# Fitting a minibinder to the helical face of Rpo11

Rpo11 is a small subunit of the DNA-directed RNA polymerase of archaea. The site considered here was a long, largely hydrophobic surface formed by its C-terminal helix and a shorter helix alongside, with beta strands at one end and charged residues around the rim.

Target sequence: MELKVLEKGKDFIKIEVKGESISFINLIKEELWNDENVSEAAWIKEHPYMAEPKLFVKMKGKAKPEVAIERAIKRISVKLKELEGEFKRALKD

Starting minibinder, 92 residues: NNPPSSDSKDPDIRRVLRAMQRLKRKLLDAAYDIERQLRRLAEKYKNQEALDILDAIKDVLDTGEFTEKFPSKEGIFAGLWDALMIIRDALN

Predicted complex (target, then binder):
Amino acid sequence: MELKVLEKGKDFIKIEVKGESISFINLIKEELWNDENVSEAAWIKEHPYMAEPKLFVKMKGKAKPEVAIERAIKRISVKLKELEGEFKRALKD
Amino acid sequence: NNPPSSDSKDPDIRRVLRAMQRLKRKLLDAAYDIERQLRRLAEKYKNQEALDILDAIKDVLDTGEFTEKFPSKEGIFAGLWDALMIIRDALN
Repeated sequence: MELKVLEKGKDFIKIEVKGESISFINLIKEELWNDENVSEAAWIKEHPYMAEPKLFVKMKGKAKPEVAIERAIKRISVKLKELEGEFKRALKD
Repeated sequence: NNPPSSDSKDPDIRRVLRAMQRLKRKLLDAAYDIERQLRRLAEKYKNQEALDILDAIKDVLDTGEFTEKFPSKEGIFAGLWDALMIIRDALN
């Protein structure tokens, strides 16, 4: 996994996420929409077979888009831990 | 001419990279753990259909070539999540 900053402004970032699937990026994109400080989150793939996936994040205010990505990842990690707990309880071990 | 910037020089981008790498590792570790737990349950109830599905999932987890085999979502982690939820429901 390798990140390349393609474009960055005061309230947005566009990064290329090399060596990863759209699904991994989409997981993060979907969680970013749960952040009230995020005005736009999208994944972009210009060519289905030849382009690396890109993540675009735009903020409503002064918060950094990088921080929003980190926070989204933390929320995903919490949800994953909750799911693991649900499976444990369902298994009755 | 805007050359691509390296993530190794920007501390904000390095934190994002490490967070993404950690997430991917956590997702894989959780998938292997859930597969093992579901397998124990499928063995307990002698559910061969569930065991066959779990064998296919484990093969994908071991090879890392997950993205094209599961029907409901794009990419390895979303498809894995949906497959595991389907198996949990089938065992209940």

In the starting design, the binder's helix 1 ran the length of the site. Its M20, L23 and L27 gathered around target F24, while its I34 and L38 met target F87 near the C-terminus. Helix 3 of the binder supplied a second row of contacts, stretching from target S23 to F87.

Each variant carried one mutation in the binder and was compared with the reference, meaning the best design up to that point. All structures, and all gains, losses and neutral effects, were computed estimates rather than measurements.

## Helices 1 and 3 along the helical face

The binder was modified through R88->K, and its predicted affinity for the target held steady. The arginine, on helix 3, had rested against target F87. Lysine kept the positive charge but only grazed target A90, and binder M85 also lost touch with F87. Those contacts apparently contributed little in this pose, and the starting design remained the reference.

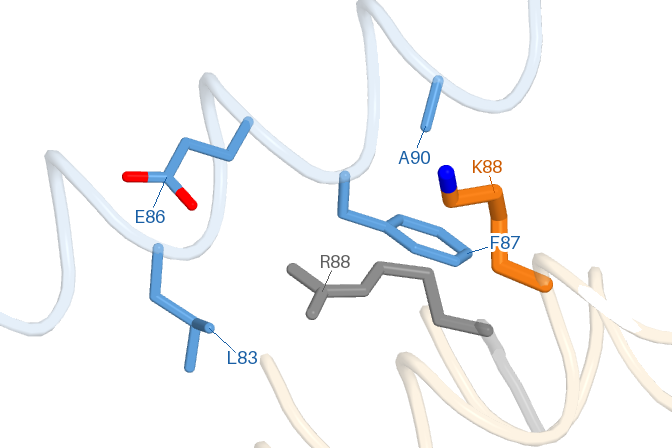
R88->K near target L83, E86, F87 and A90, with the old side chain in gray, the new one in orange and target residues in blue. In every panel, a dashed line is a polar contact in that particular model; the text counts only contacts that most of the models share.

For the I76->V variant, the computed strength of binding persisted. This helix 3 position went from brushing target S23 to sitting against it, even though valine is one carbon smaller. A small, polar serine offers little hydrophobic surface to bury, which may be why the closer fit made no difference. Isoleucine stayed.

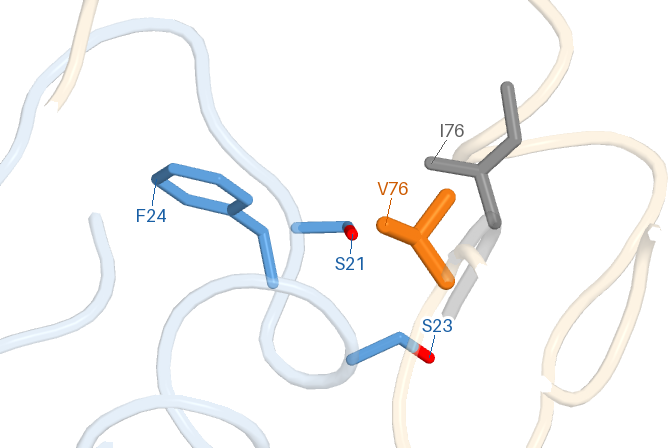
I76->V beside target S21, S23 and F24.

The L41->W variant was predicted to keep the affinity of the reference. Leucine at this helix 1 position scarcely reached target L91, whereas the much larger tryptophan lay against it. L91 is almost at the end of the target chain, where an added contact may stay too exposed to be worth much. The mutation was set aside.

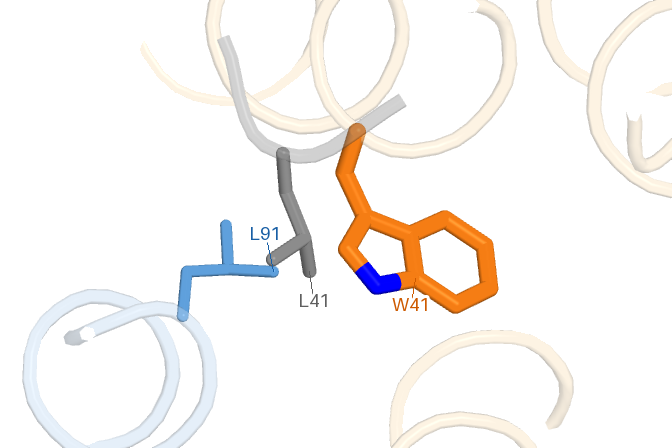
L41->W next to target L91.

With I34->L, modelled binding to the target was comparable. Both isomers leaned on target F87 from helix 1, so moving the branch point of the side chain preserved the same aliphatic contact with the ring. The position seemed to accept either shape, and the reference kept I34.

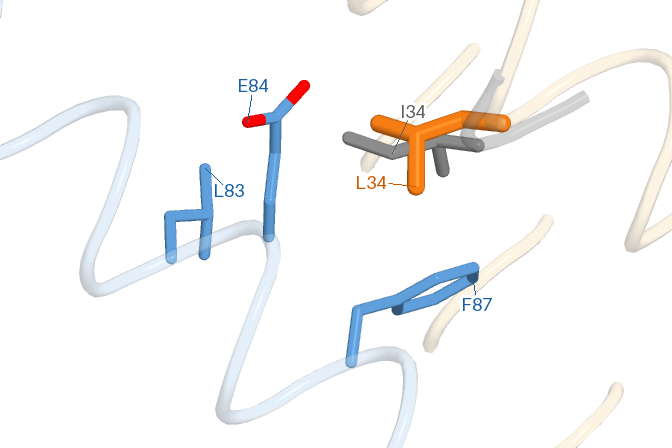
I34->L with target L83, E84 and F87.

The F77->N mutation spared predicted affinity for the target. The phenylalanine on helix 3 had touched target F24, while the small, polar asparagine found no lasting partner. Binder L23 also lost target I28, and binder L27 lost target L27. The contacts do not explain why shedding this much hydrophobic packing was tolerated. F77 was retained.

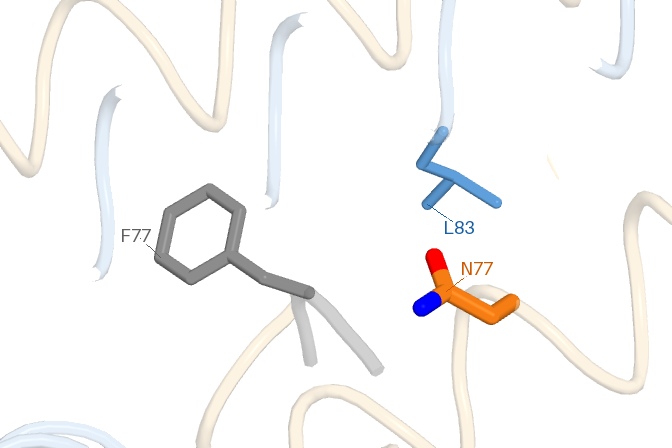
F77->N near target L83, with the old binder laid onto the new pose.

Per the model, A19->F probably left recognition of the target intact. Alanine on helix 1 had met only target I73. The phenyl ring spread across target E70, I73 and K74, and binder V16 picked up E70 as well. There was evidently room for a ring, but its new neighbours were charged residues, perhaps poor partners for a hydrophobic group. The reference was unchanged.

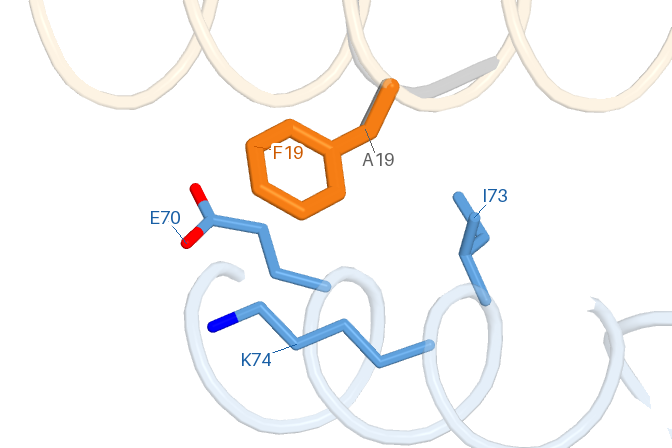
A19->F alongside target E70, I73 and K74.

## Helix 3 and the target's C-terminal end

The binder was altered through L84->M, and its predicted affinity for the target rose sharply. Leucine on helix 3 had only skimmed target F87. Methionine, which is longer, unbranched and more flexible, settled against target F87, A90 and L91, a nonpolar patch at the end of the long helix.

The pose shifted too. Binder F70 came into contact with target L27, I76 and K79, while binder L23, Q37 and L38 let go of target I28, L91 and F87, respectively. Methionine's reach plausibly let it cover surface that leucine could not, although that local effect cannot be separated from the repositioning that came with it. This variant became the reference.

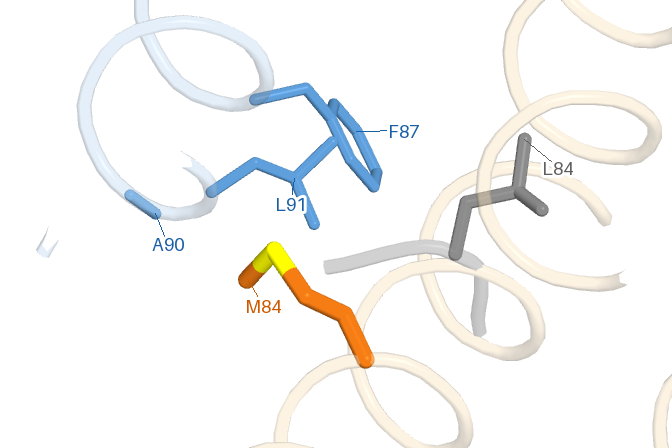
L84->M with target F87, A90 and L91, the old binder superimposed on the new pose.

For R88->K, now made alongside M84, the modelled strength of binding was maintained. In the shifted pose, the arginine donated a hydrogen bond to the backbone of target A90. Lysine made that bond too and also rested on A90. Either side chain can donate to a backbone carbonyl, which probably made them interchangeable here. R88 stayed.

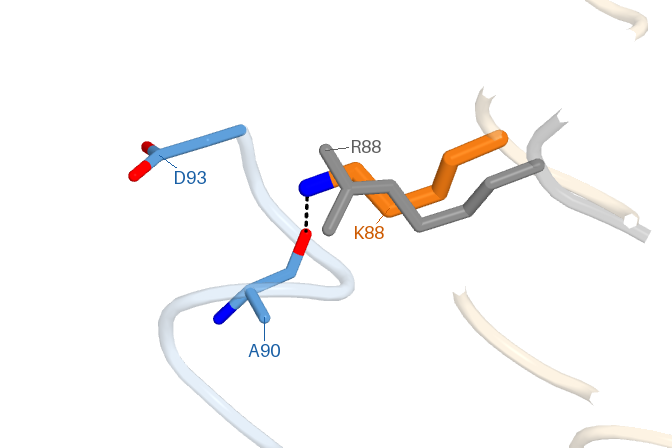
R88->K near target A90 and D93.

The K73->W variant was predicted to gain affinity for the target. Lysine, at the start of helix 3, had made no stable contact with Rpo11. Tryptophan lay against S23, F24 and L27 on the target's shorter helix, where its broad indole ring could plausibly cover aromatic and aliphatic surface ill suited to a charged lysine.

Nearby contacts were reshuffled. Binder F66 replaced binder T67 against target S23, binder E74 gained target L27, and binder F70 gave up target L27 and I76. The mutation was carried forward, so the reference now held both W73 and M84.

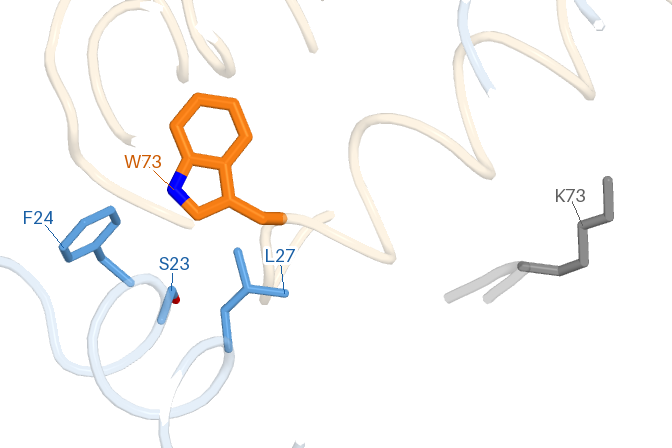
K73->W with target S23, F24 and L27, the old binder overlaid on the new pose.

When M84->Y was made, binding was expected to be comparable. Tyrosine kept the packing against target A90 and L91 and added a hydrogen bond to the A90 backbone. It gave up target F87, however, and binder W81 lost target E86. Methionine and tyrosine both reached A90 and L91 where leucine had not, suggesting that reach mattered more than a particular side chain. M84 was kept.

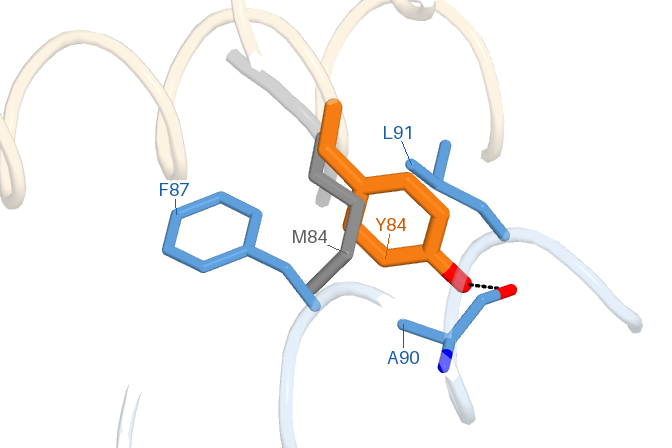
M84->Y beside target F87, A90 and L91.

The L41->Y mutation left computed affinity about where it was. As tryptophan had done earlier, tyrosine turned a glancing approach to target L91 into a full contact. Two aromatic residues in two backgrounds had now behaved alike, so extra bulk at this end of helix 1 seemed to offer little. Leucine remained.

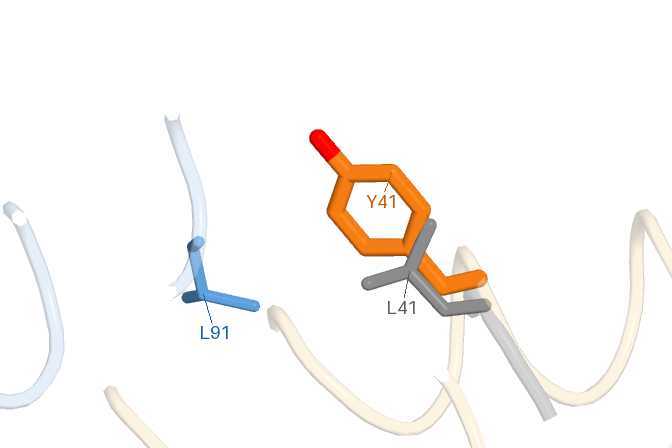
L41->Y next to target L91.

## The middle of the site, around target F24

According to the model, L23->W probably preserved recognition of the target. The helix 1 leucine had sat among target F24, I73 and I76. Tryptophan kept these and extended to target L27, I28, S77 and L80, but binder M20 lost target I73 and binder L27 lost target L80. The large ring may simply have taken over surface that its neighbours had covered. It was not adopted.

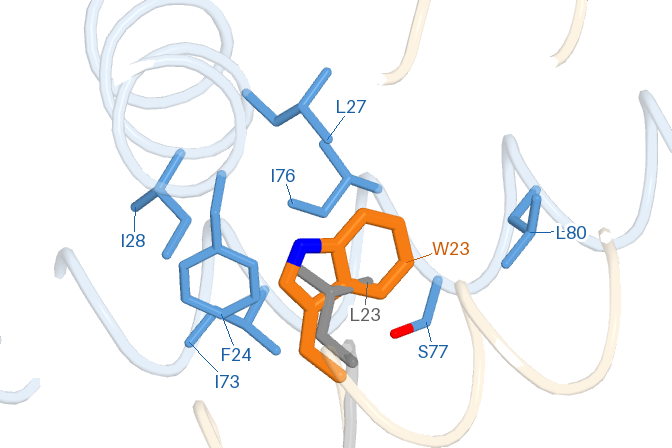
L23->W among target F24, L27, I28, I73, I76, S77 and L80.

The binder was changed through K24->L, and its predicted affinity held level. The helix 1 lysine had lain against target E20 and F24, forming a salt bridge with E20. Leucine kept F24 and exchanged the ion pair for a nonpolar contact with target M1. Salt bridges near solvent often add little, because water competes for both charges, and that may have applied here. The reference kept K24.

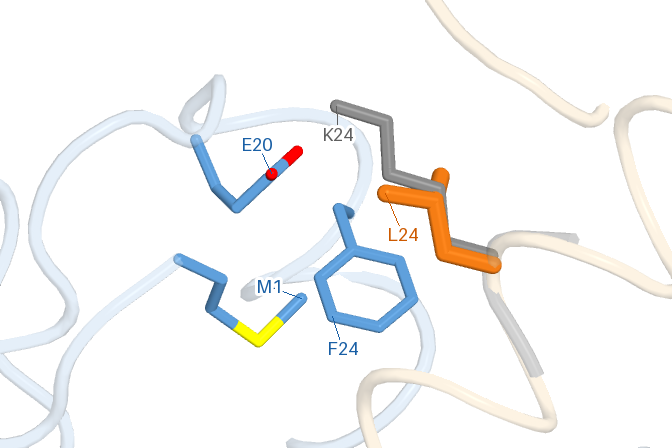
K24->L with target M1, E20 and F24.

## The binder's loops and the rim of the site

For the S72->R variant, the computed strength of binding stayed much the same. Serine, in the loop before helix 3, had made only faint contact with target S23. Arginine reached out to form a salt bridge with target E30, and binder L23 regained target I28. The cost of desolvating and ordering a long charged side chain may have offset these additions. S72 stayed.

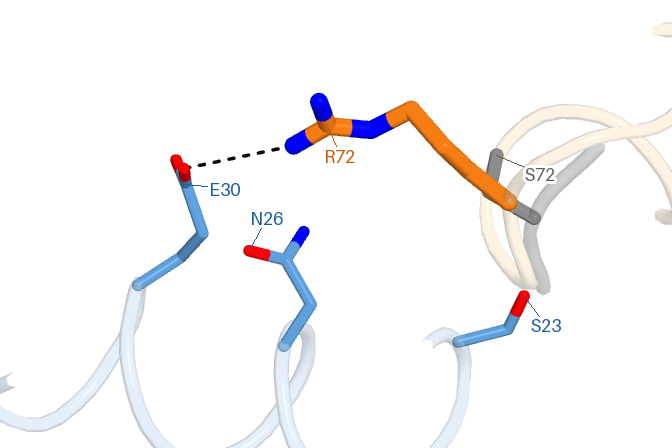
S72->R near target S23, N26 and E30.

The D7->S variant was expected to match the affinity of the reference. In the binder's N-terminal loop, aspartate had touched target V5 and hydrogen-bonded to its backbone. Serine made the same kinds of contact with target L3, two residues along the strand. One attachment to the strand appeared as good as the other, and D7 was retained.

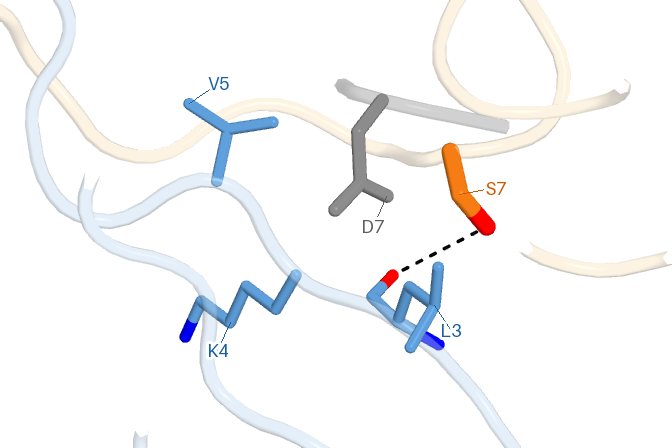
D7->S alongside target L3, K4 and V5.

With F66->N in place, predicted binding was similar. The loop phenylalanine had rested on target S21 and S23, which asparagine hardly reached. A ring lying over two serines probably buries little hydrophobic target surface, so there may have been little to lose. The reference did not change.

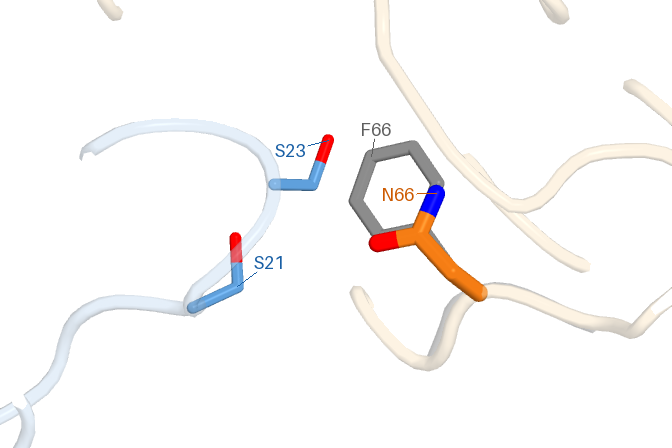
F66->N beside target S21 and S23.

The P4->Y mutation had no clear effect on modelled affinity. Proline, close to the binder's N-terminus, had contacted target V5 and L6, while tyrosine met only V5. Chain ends are often mobile, which could explain why neither the rigidity of proline nor its contact with L6 was missed. P4 was kept.

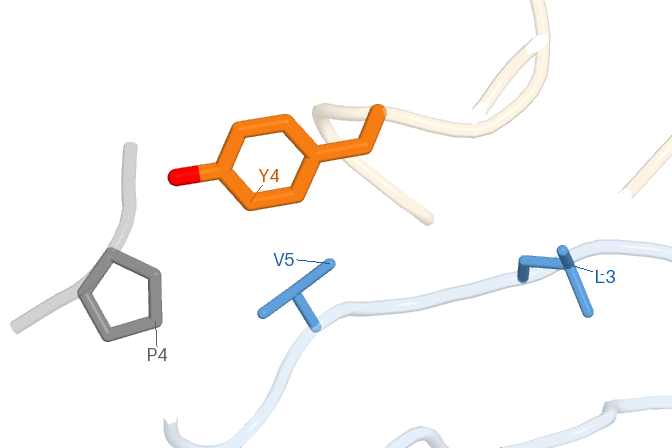
P4->Y near target L3 and V5, with the old binder laid onto the new pose.

Per the model, K24->E probably left recognition of the target undisturbed. Reversing this helix 1 charge replaced the salt bridge to target E20, on the rim, with two negative charges close together. Binder E74 also lost target L27. Lysine, leucine and glutamate all maintained contact with target F24 and all fared alike, which suggested that charge mattered little at this position. The mutation was not carried forward.

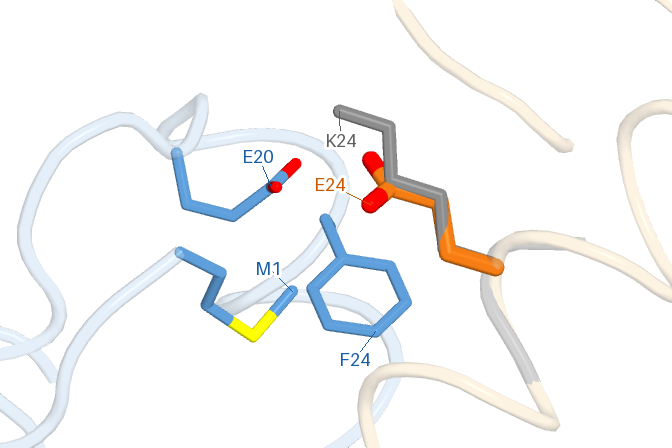
K24->E with target M1, E20 and F24.

## The interface as a whole

The best design of the series was L84->M + K73->W, which was predicted to bind far better than the starting design. Its interface was modelled with confidence.

Final sequence: NNPPSSDSKDPDIRRVLRAMQRLKRKLLDAAYDIERQLRRLAEKYKNQEALDILDAIKDVLDTGEFTEKFPSWEGIFAGLWDAMMIIRDALN

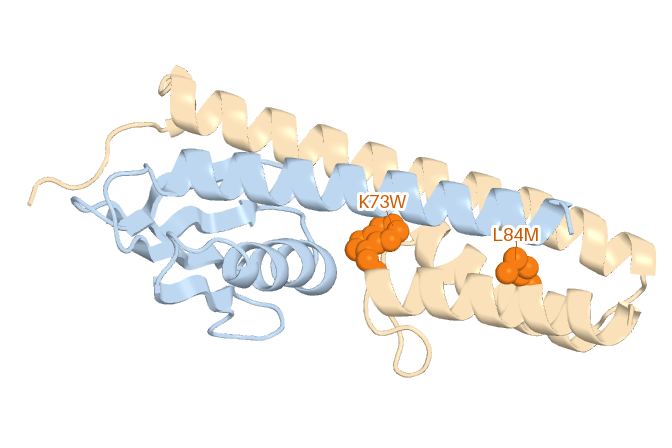
The final complex, with Rpo11 in pale blue, the binder in pale orange and the side chains from L84->M + K73->W as orange spheres.

The predictions favored a binder that covered the hydrophobic face of Rpo11 with two helices. On helix 1, binder I13, V16 and L17 met the target's first strand, binder M20, L23 and L27 surrounded target F24, and binder I34 and L38 reached target F87 and L91. Medium-sized nonpolar side chains appeared sufficient along this row. At its edge, binder D12 and R15 paired with target K64 and E70, though no variant tested those salt bridges.

Both predicted gains came from helix 3, at positions that had made little or no contact with nearby hydrophobic surface. Binder position 84 favored a side chain long enough to reach target A90 and L91, with methionine and tyrosine serving about equally. Position 73 favored a broad aromatic ring against target S23, F24 and L27. Between them, binder F77, L80 and W81 lined the target's long helix. F77 had changed partners by then, so its early tolerance of asparagine may not carry over.

No variant was predicted to be clearly worse than its reference, so the main things to avoid were the starting choices: a leucine that fell short at binder position 84 and an unengaged lysine at 73. Extra aromatic bulk at binder positions 19, 23 and 41 brought no clear benefit, and neither did changing charges at the rim or adjusting the loops. What the predictions favored was nonpolar side chains with enough reach to cover both target patches, one around F24 and L27 and the other around F87, A90 and L91.